The target was a phage tail assembly protein from Acrocarpospora phusangensis, possibly just one domain of it: MGGGLTMGFVRANELTIDFDEDHELHGLEVKIRRLSVEEFVEVEKVLDGPGLLPKIDVFAQLLISWNNERPDGSAIPANAEGLRSMDLQFATMLMNGFTRVVTGAPRPLAASSRPGGPDPEVEASIPME

The starting design was a 63-residue minibinder: MRSKNWEERFRDRDFNLERAERMLEEDLEWLLEQWKAGNISAEQYEFFRRFHERWFEDIEEYF

A model of the two together, with the target as the first chain:
């Protein structure tokens, strides 16, 4: 609903998936685009259904770039072909990282936090209604 | 699926499935903690819980 009174605000359109120093994928950086509500509805339909390959393909549509390389240093393209060329454990770890980024849960555990409260400061959250 | 032969990983499927199950358990624990801490909504929790459970089910069918 807004009256459009934000006077030139531009919301950043990418998110970065990365991994902590002790993670197997540490050093990998994957940039994905932020989804509009309309785009998320279509993506959600695939993610909520069966099949690994359709989910991999839909996730690949979000890819902007990554620093993923073969052992010889050549780039693995940030697209469906590149993602499908990776092993299943890589894809599973990437889905975990995706979840953490899009939920955008930067708050540490604290005594008596509100259950399920919205966090408008979390840029990685995907509204789900 | 060219850079790694998925059938080679199939021969080691019990090891791979055990690893995938541990990853699922860790994901679900993390999601529950985020919901209890108020960092995500109930709808976000339910969606991502289902997503990861179904991802693991799809892996089991693959193996």
């Amino acid at each position: 609903m807004g009256g459009g009174l934000t006077m030139g605000f531009v919301r950043a359109n990418e998110l970065t998936i990365d991994f902590d120093e002790d993670h197997e994928l540490h050093g990998l950086e994957v940039k994905i685009r932020r989804l509009s509500v309309e785009e998320f509805v279509e993506v959600e339909k695939v993610l909520d259904g069966p099949g690994l390959l359709p989910k991999i393909d839909v996730f690949a549509q979000l890819l902007i770039s990554w620093n993923n390389e073969r052992p010889d240093g050549s780039a693995i393209p940030a697209n469906a072909e590149g993602l499908r060329s990776m092993d299943l454990q890589f894809a599973t770890m990437l889905m975990n990282g995706f979840t953490r980024v899009v939920t955008g849960a930067p708050r540490p555990l604290a005594a008596s936090s509100r259950p399920g409260g919205p966090d408008p400061e979390v840029e990685a959250s995907i509204p789900m209604e | 699926m060219r850079s790694k032969n998925w059938e080679e990983r199939f021969r080691d499927r019990d090891f791979n499935l055990e690893r995938a199950e541990r990853m699922l358990e860790e994901d679900l624990e993390w999601l529950l903690e985020q919901w209890k801490a108020g960092n995500i909504s109930a709808e976000q929790y339910e969606f991502f819980r289902r997503f990861h459970e179904r991802w693991f089910e799809d892996i089991e069918e693959y193996f």

The site was mostly helical. One side ran from the target's Glu44 to Ile56, mixing charged residues with Leu47 and Leu52, and the other from Leu88 to Thr103. The binder lay against it mainly with its second and third helices. Every structure and binding change here came from computation, not from observation.

The first mutant changed two binder loop residues, Asn16 to Leu and Asn39 to Tyr, and predicted affinity stayed about level. Leu16 replaced a hydrogen bond to the target's Gln89 with packing, while Tyr39, like the asparagine, only grazed the target's Ala105. The starting design remained the template, the best design so far and the base for further edits.

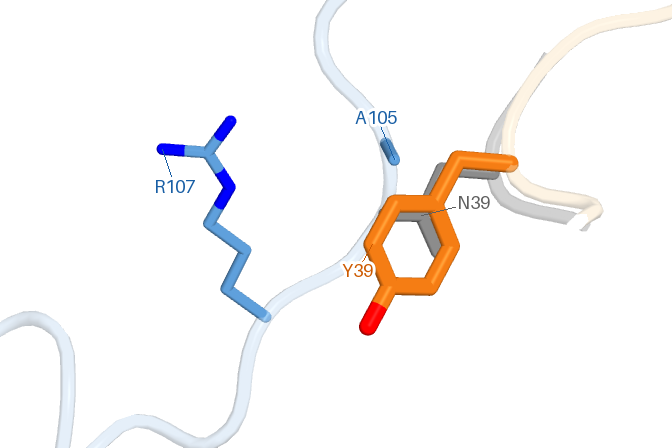
Asn39 to Tyr near the target's Ala105 and Arg107, with the old side chain gray, the new one orange and target residues blue. Only one of the repeated predictions is pictured each time, with dashes for its possible hydrogen bonds; only those that persist from model to model count as bonds in the text.

Next came Arg2 to Asn, Ser3 to Tyr, Trp6 to Thr and Ile40 to Ala, and predicted affinity was far lower. Positions 2 and 3 had offered little contact. But Trp6, in the first helix, had rested on the target's Leu88, and loop residue Ile40 on its Thr103. The smaller replacements lost both contacts, a plausible cost, though Ala40 reached the target's Pro106.

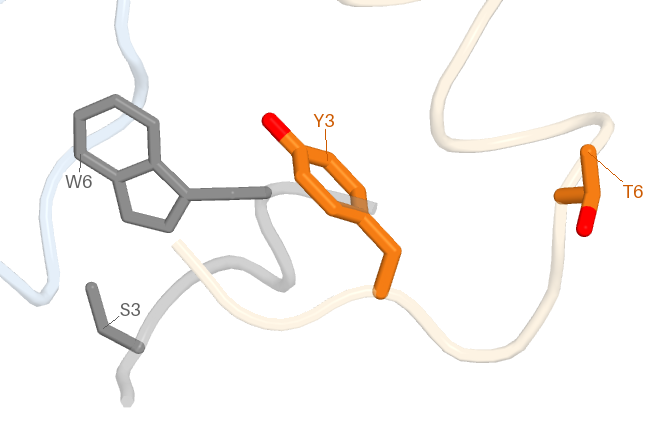
Trp6 to Thr and Ser3 to Tyr, with the old binder laid onto the new pose and no target residue close enough to draw.

Met1 to Glu with Arg19 to Asp gave higher predicted affinity. Position 1 made no steady contact either way, and Asp19, in the second helix, gave up a salt bridge to the target's Glu24 and packing on its Gln89. Those losses do not explain a gain, though the pose shifted and the first helix found new contacts. This mutant became the template.

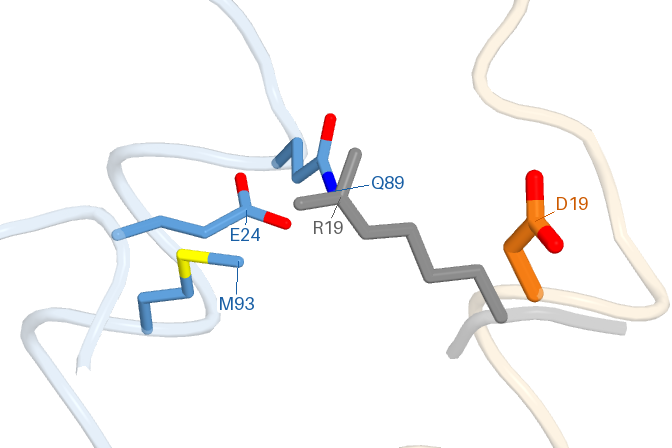
Arg19 to Asp, with the target's Glu24, Gln89 and Met93.

With Glu25 to Gln and Asp58 to Pro, predicted affinity fell steeply. Position 25 stayed clear of the target. Asp58, in the third helix, had formed a salt bridge with the target's Lys55 and a hydrogen bond to its Gly51 backbone. Proline made neither, and may also have distorted the helix.

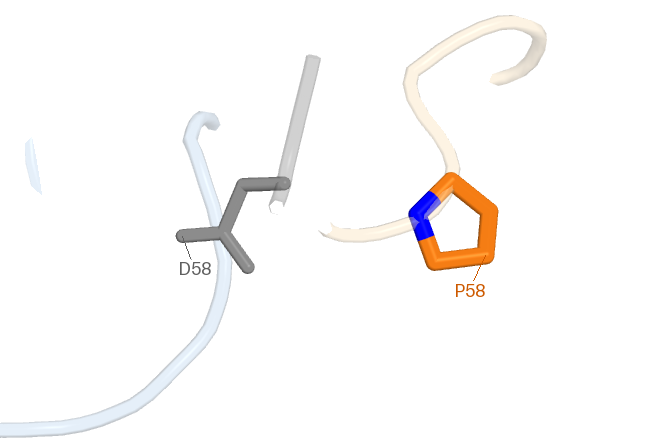
Asp58 to Pro, with the old binder overlaid on the new pose and no target residue within drawing range.

Lys4 to Ala and Trp30 to Tyr left predicted affinity essentially unchanged. In the second helix, Tyr30 still lay against the target's Arg100 and added a hydrogen bond to its Thr103. Ala4 lost a backbone hydrogen bond to the target's Glu69, so the effects may have cancelled. Neither edit was kept.

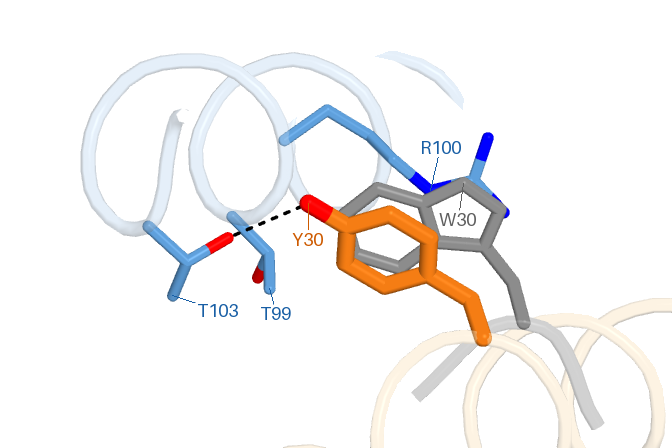
Trp30 to Tyr beside the target's Thr99, Arg100 and Thr103.

Two first-helix edits, Asn5 to Leu and Glu8 to Asn, also made little difference to predicted affinity. Both positions let go of the target's Pro71, which suggested that this outlying contact was worth little.

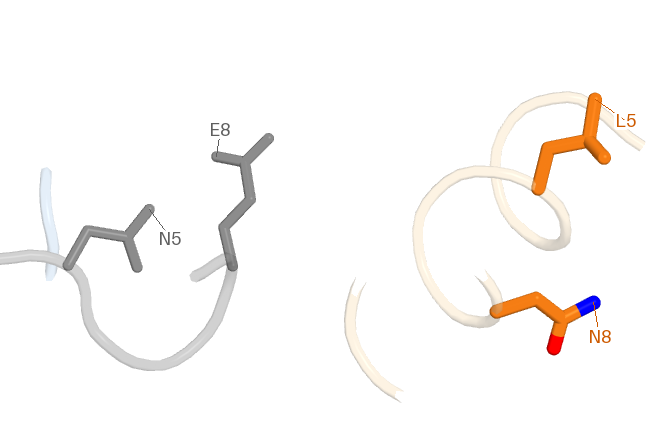
Asn5 to Leu and Glu8 to Asn, with the old binder laid onto the new pose and no target residue near enough to show.

Another mutant combined Arg13 to His, Asp14 to Gly, Asp27 to Met and Trp30 to Tyr, and its predicted affinity was higher. In the loop, His13 lost a salt bridge to the target's Glu24, and position 14 remained out of contact. In the second helix, Met27 traded a hydrogen bond to the target's Asn96 for packing across Asn96 and Thr99, while the binder's His52 picked up a bond to Asn96. Tyr30 hydrogen-bonded to the target's Thr103 and Arg100 backbone. A flexible nonpolar chain beside a hydroxyl-bearing ring may have suited this partly polar surface, but no edit could be credited alone. All four entered the template.

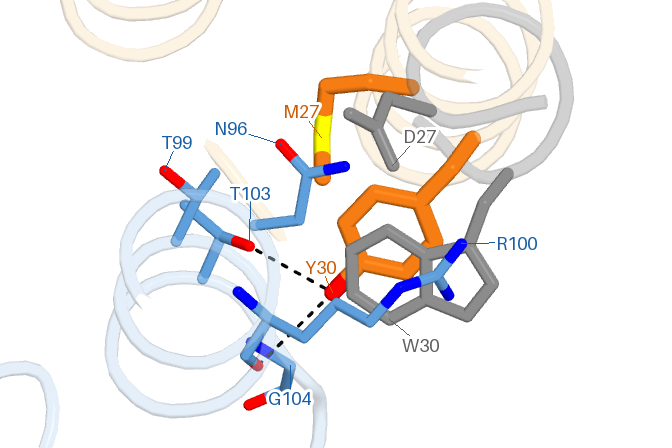
Trp30 to Tyr and Asp27 to Met against the target's Asn96, Thr99, Arg100 and Thr103.

Phe15 to Leu, Glu43 to Tyr, Phe51 to Ile and Ile59 to Gly together brought much lower predicted affinity. Leu15, in the loop, still touched the target's Leu88 and Gln89, and Tyr43 gained a hydrogen bond to its Glu44. Further along the third helix, however, Ile51 no longer reached the target's Met95, and Gly59 left its Leu52 and Leu88. Lost hydrophobic packing and glycine's poor helix propensity were likely causes.

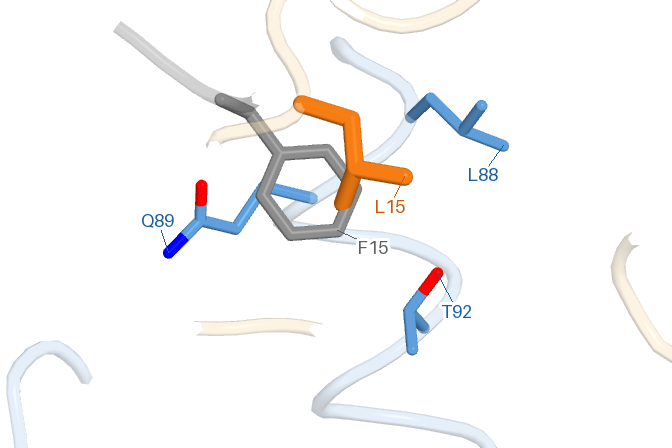
Phe15 to Leu by the target's Leu88, Gln89 and Thr92.

Phe15 to Leu and Glu43 to Tyr returned alongside Met27 to Leu and Phe47 to Ile, and predicted affinity was lower. Leu27 kept the methionine's partners and added the target's Arg100. Ile47, in the third helix, lost the target's Leu47, and the binder's His52 lost its bond to Asn96. Either loss could have outweighed the additions.

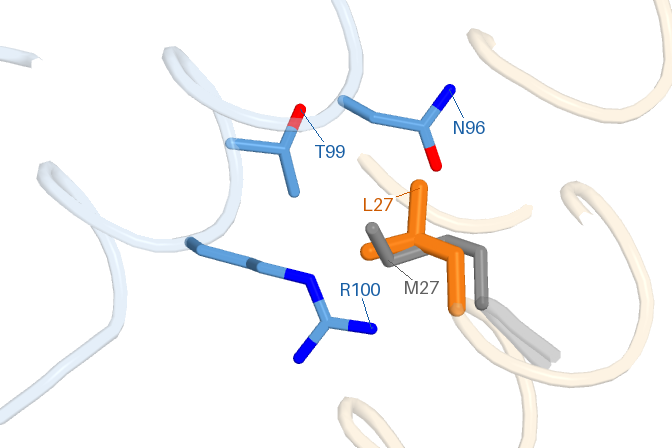
Met27 to Leu, with the target's Asn96, Thr99 and Arg100.

Pairing Phe15 to Leu with Tyr30 back to Trp lowered predicted affinity too. Tryptophan still packed on the target's Arg100 but made neither of the tyrosine's hydrogen bonds. That argued for the hydroxyl, although the smaller residue at 15 might have shared the blame.

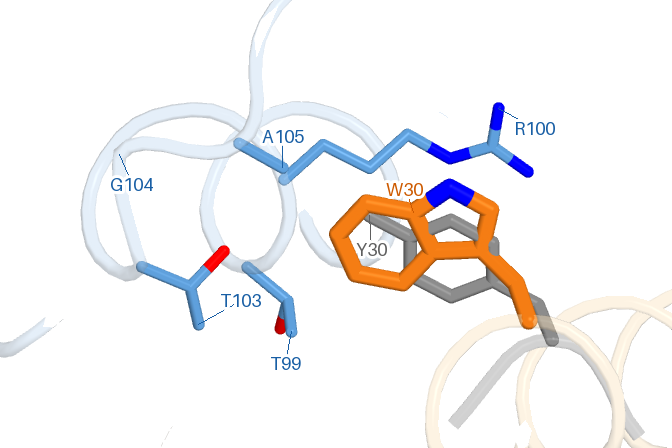
Tyr30 to Trp near the target's Arg100, Thr103 and Ala105.

After Glu26 to Asp and Ile59 to Leu, predicted affinity hardly moved. Position 26, in the second helix, only brushed the target's Arg100 in either form. Leu59 met the same target leucines, Leu52 and Leu88, as expected for a swap that preserved size and hydrophobicity.

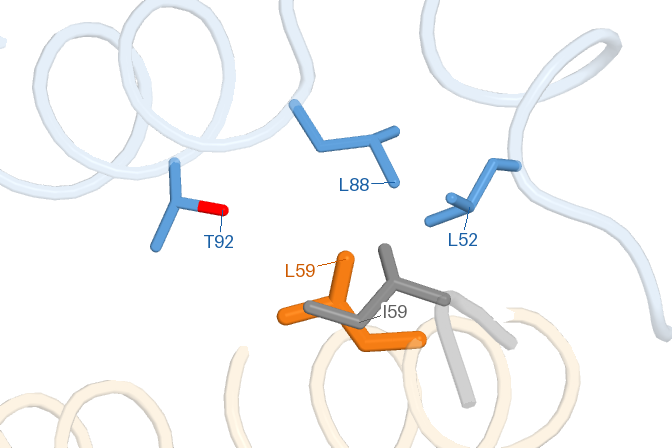
Ile59 to Leu, with the target's Leu52, Leu88 and Thr92.

Arg54 to Gln, again with Ile59 to Leu, matched the template's predicted affinity closely. Arg54, in the third helix, had made a salt bridge and a backbone hydrogen bond with the target's Asp48. Gln54 instead settled against the target's Gly49 and Pro50. The charge pair appeared dispensable, perhaps because the binder's Arg50 could also pair with Asp48.

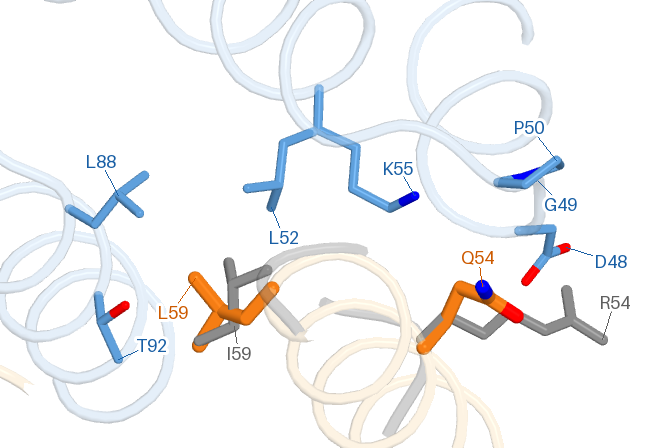
Arg54 to Gln and Ile59 to Leu among the target's Asp48, Gly49, Pro50, Leu52 and Leu88.

A mutant carrying Met23 to Leu, Glu26 to Arg, Arg54 to Gln and Trp55 to His had lower predicted affinity. Leu23 still packed on the target's Thr92 and Met93, Arg26 made no steady contact, and Gln54 behaved as before. The main change was in the third helix, where Trp55 had spanned the target's Leu52, Lys55, Ile56, Ala91, Thr92 and Met95. Histidine kept the hydrogen bond to Thr92 but packed only on Thr92 and Met95, so it was probably too small for this pocket.

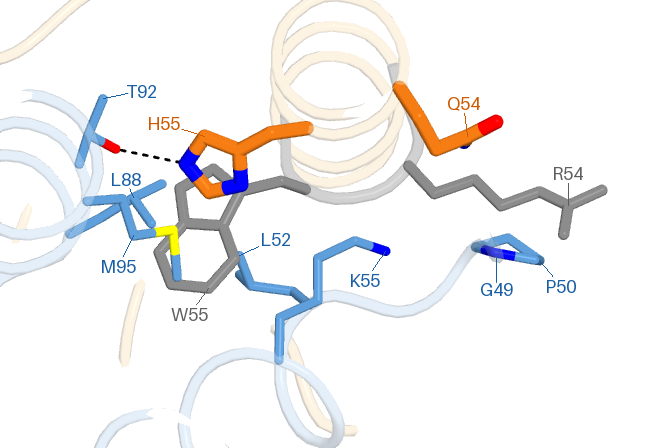
Trp55 to His and Arg54 to Gln, with the target's Pro50, Leu52, Lys55, Thr92 and Met95.

Asn39 to Lys, Glu43 to Val, Phe47 to Trp and Phe48 to Gln sent predicted affinity far lower. Positions 39 and 43 lost only glancing contacts. Trp47 reached more of the target, including Phe40, but the polar Gln48 lost the target's Val102 and Thr103. Second-helix contacts also slipped as the pose shifted. The larger ring may have displaced the binder while glutamine left a hydrophobic patch uncovered.

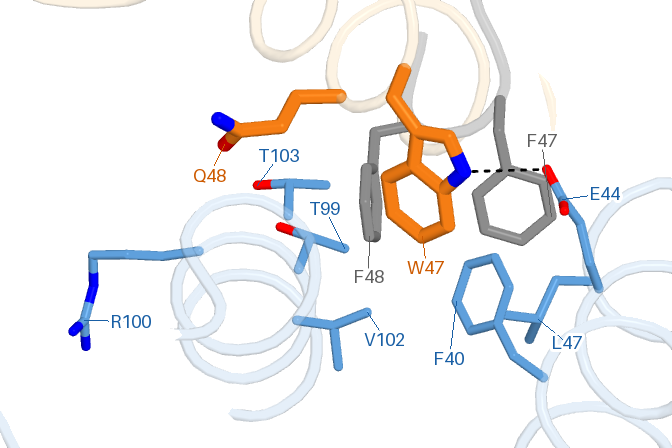
Phe47 to Trp and Phe48 to Gln against the target's Phe40, Glu44, Leu47, Thr99, Val102 and Thr103.

For Glu18 to Ala with Arg54 to Gln, predicted affinity held steady. Position 18, in the second helix, had no stable partner, and Gln54 again exchanged the target's Asp48 for Gly49 and Pro50. This strengthened the case that position 54 did not need a charge.

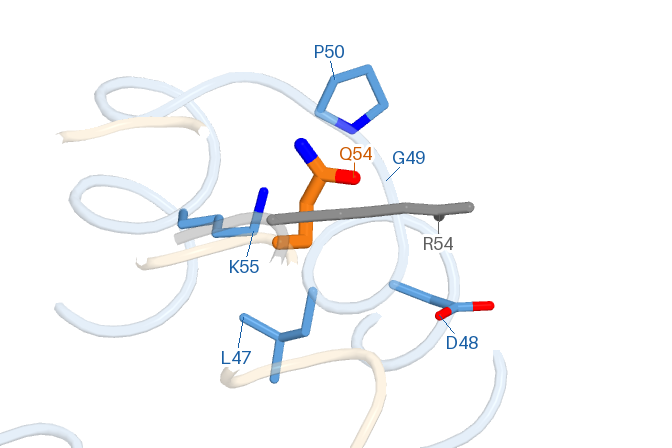
Arg54 to Gln beside the target's Asp48, Gly49 and Pro50.

Arg54 to Lys and Ile59 to Tyr resulted in lower predicted affinity. Lys54 merely packed on the target's Asp48, and Tyr59 kept the target's Leu88 but lost Leu52. Since glutamine had been tolerated without the salt bridge, the likelier problem was a bulky, partly polar ring at 59.

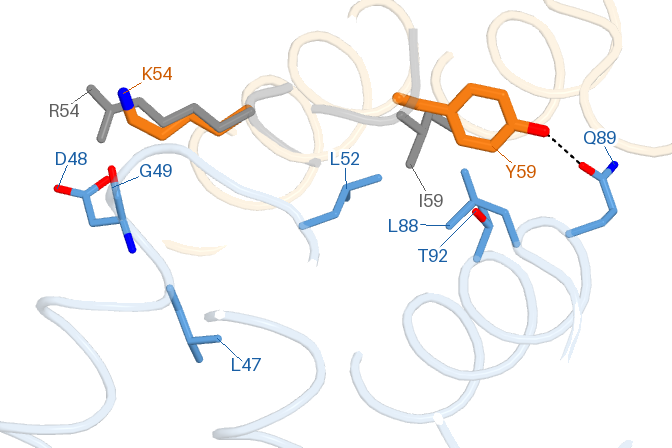
Ile59 to Tyr and Arg54 to Lys, with the target's Asp48, Leu52 and Leu88.

With Phe15 to Leu, Asn39 to Gln, Phe51 to Gln and Asp58 to His, predicted affinity dropped sharply. The complex could not be modelled reliably, so the new contacts were unknown. The edits did remove the ring that had packed on the target's Leu47 and Met95, and the acid paired with its Lys55, both plausible causes.

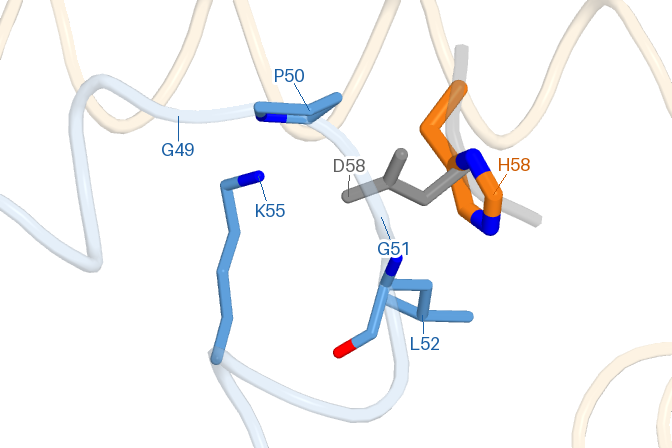
Asp58 to His near the target's Gly51, Leu52 and Lys55.

Phe15 to Ile plus Tyr30 to Thr yielded lower predicted affinity. Ile15 retained the target's Leu88 and Gln89, but Thr30 scarcely reached its Arg100 and made neither hydrogen bond. A hydroxyl on so short a side chain was apparently no substitute, though position 15 again clouded the comparison.

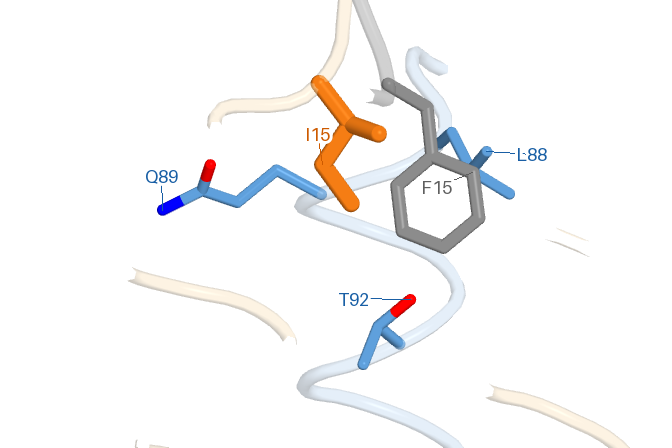
Phe15 to Ile by the target's Leu88, Gln89 and Thr92, with the old binder laid onto the new pose.

Tyr30 to Gln and Leu31 to Tyr made predicted affinity much lower. Gln30 lost the hydrogen bonds and most of the contact with the target's Arg100. Tyr31 hydrogen-bonded to the target's Thr99, but the binder's Met27, Phe48 and His52 each lost a packing partner. The new ring may have crowded its neighbours.

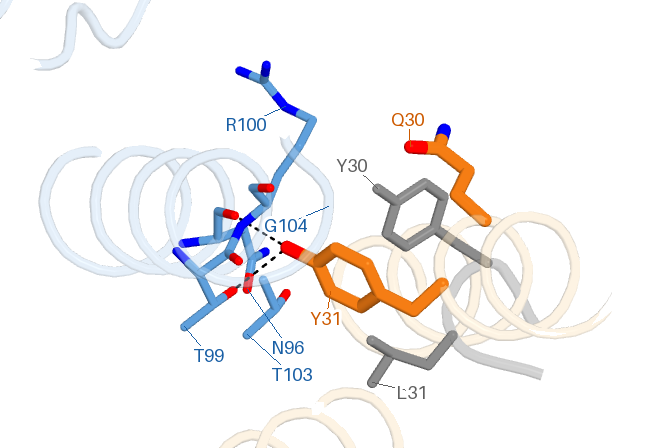
Tyr30 to Gln and Leu31 to Tyr, with the target's Thr99, Arg100 and Thr103.

The best design was therefore the template carrying Met1 to Glu, Arg13 to His, Asp14 to Gly, Arg19 to Asp, Asp27 to Met and Trp30 to Tyr. Its interface was modelled confidently, and its predicted affinity was far higher than at the start: ERSKNWEERFRDHGFNLEDAERMLEEMLEYLLEQWKAGNISAEQYEFFRRFHERWFEDIEEYF

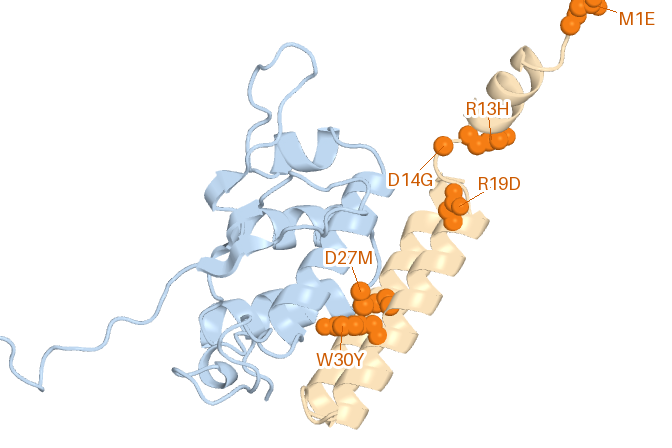
The whole final complex, with the target pale blue, the binder pale orange and side chains that differ from the start as orange spheres.

For this target, the predictions favored an aromatic third helix, with phenylalanines at 47, 48 and 51 covering the target's Leu47, Met95 and Val102, and Trp55 reaching from its Leu52 to Thr92. They favored isoleucine or leucine at 59, Asp58 facing the target's Lys55, and His52 bonding to its Asn96 and Thr99. On the second helix they favored Met27 and Tyr30 along the target's Asn96 to Thr103. Phe15 looked worth keeping, since every mutant replacing it fared worse, while position 54 accepted arginine or glutamine. These preferences were all inferred from combined edits. The predictions argued against smaller or more polar replacements for the interface rings, extra bulk at 31 or 59, and proline or glycine within the third helix.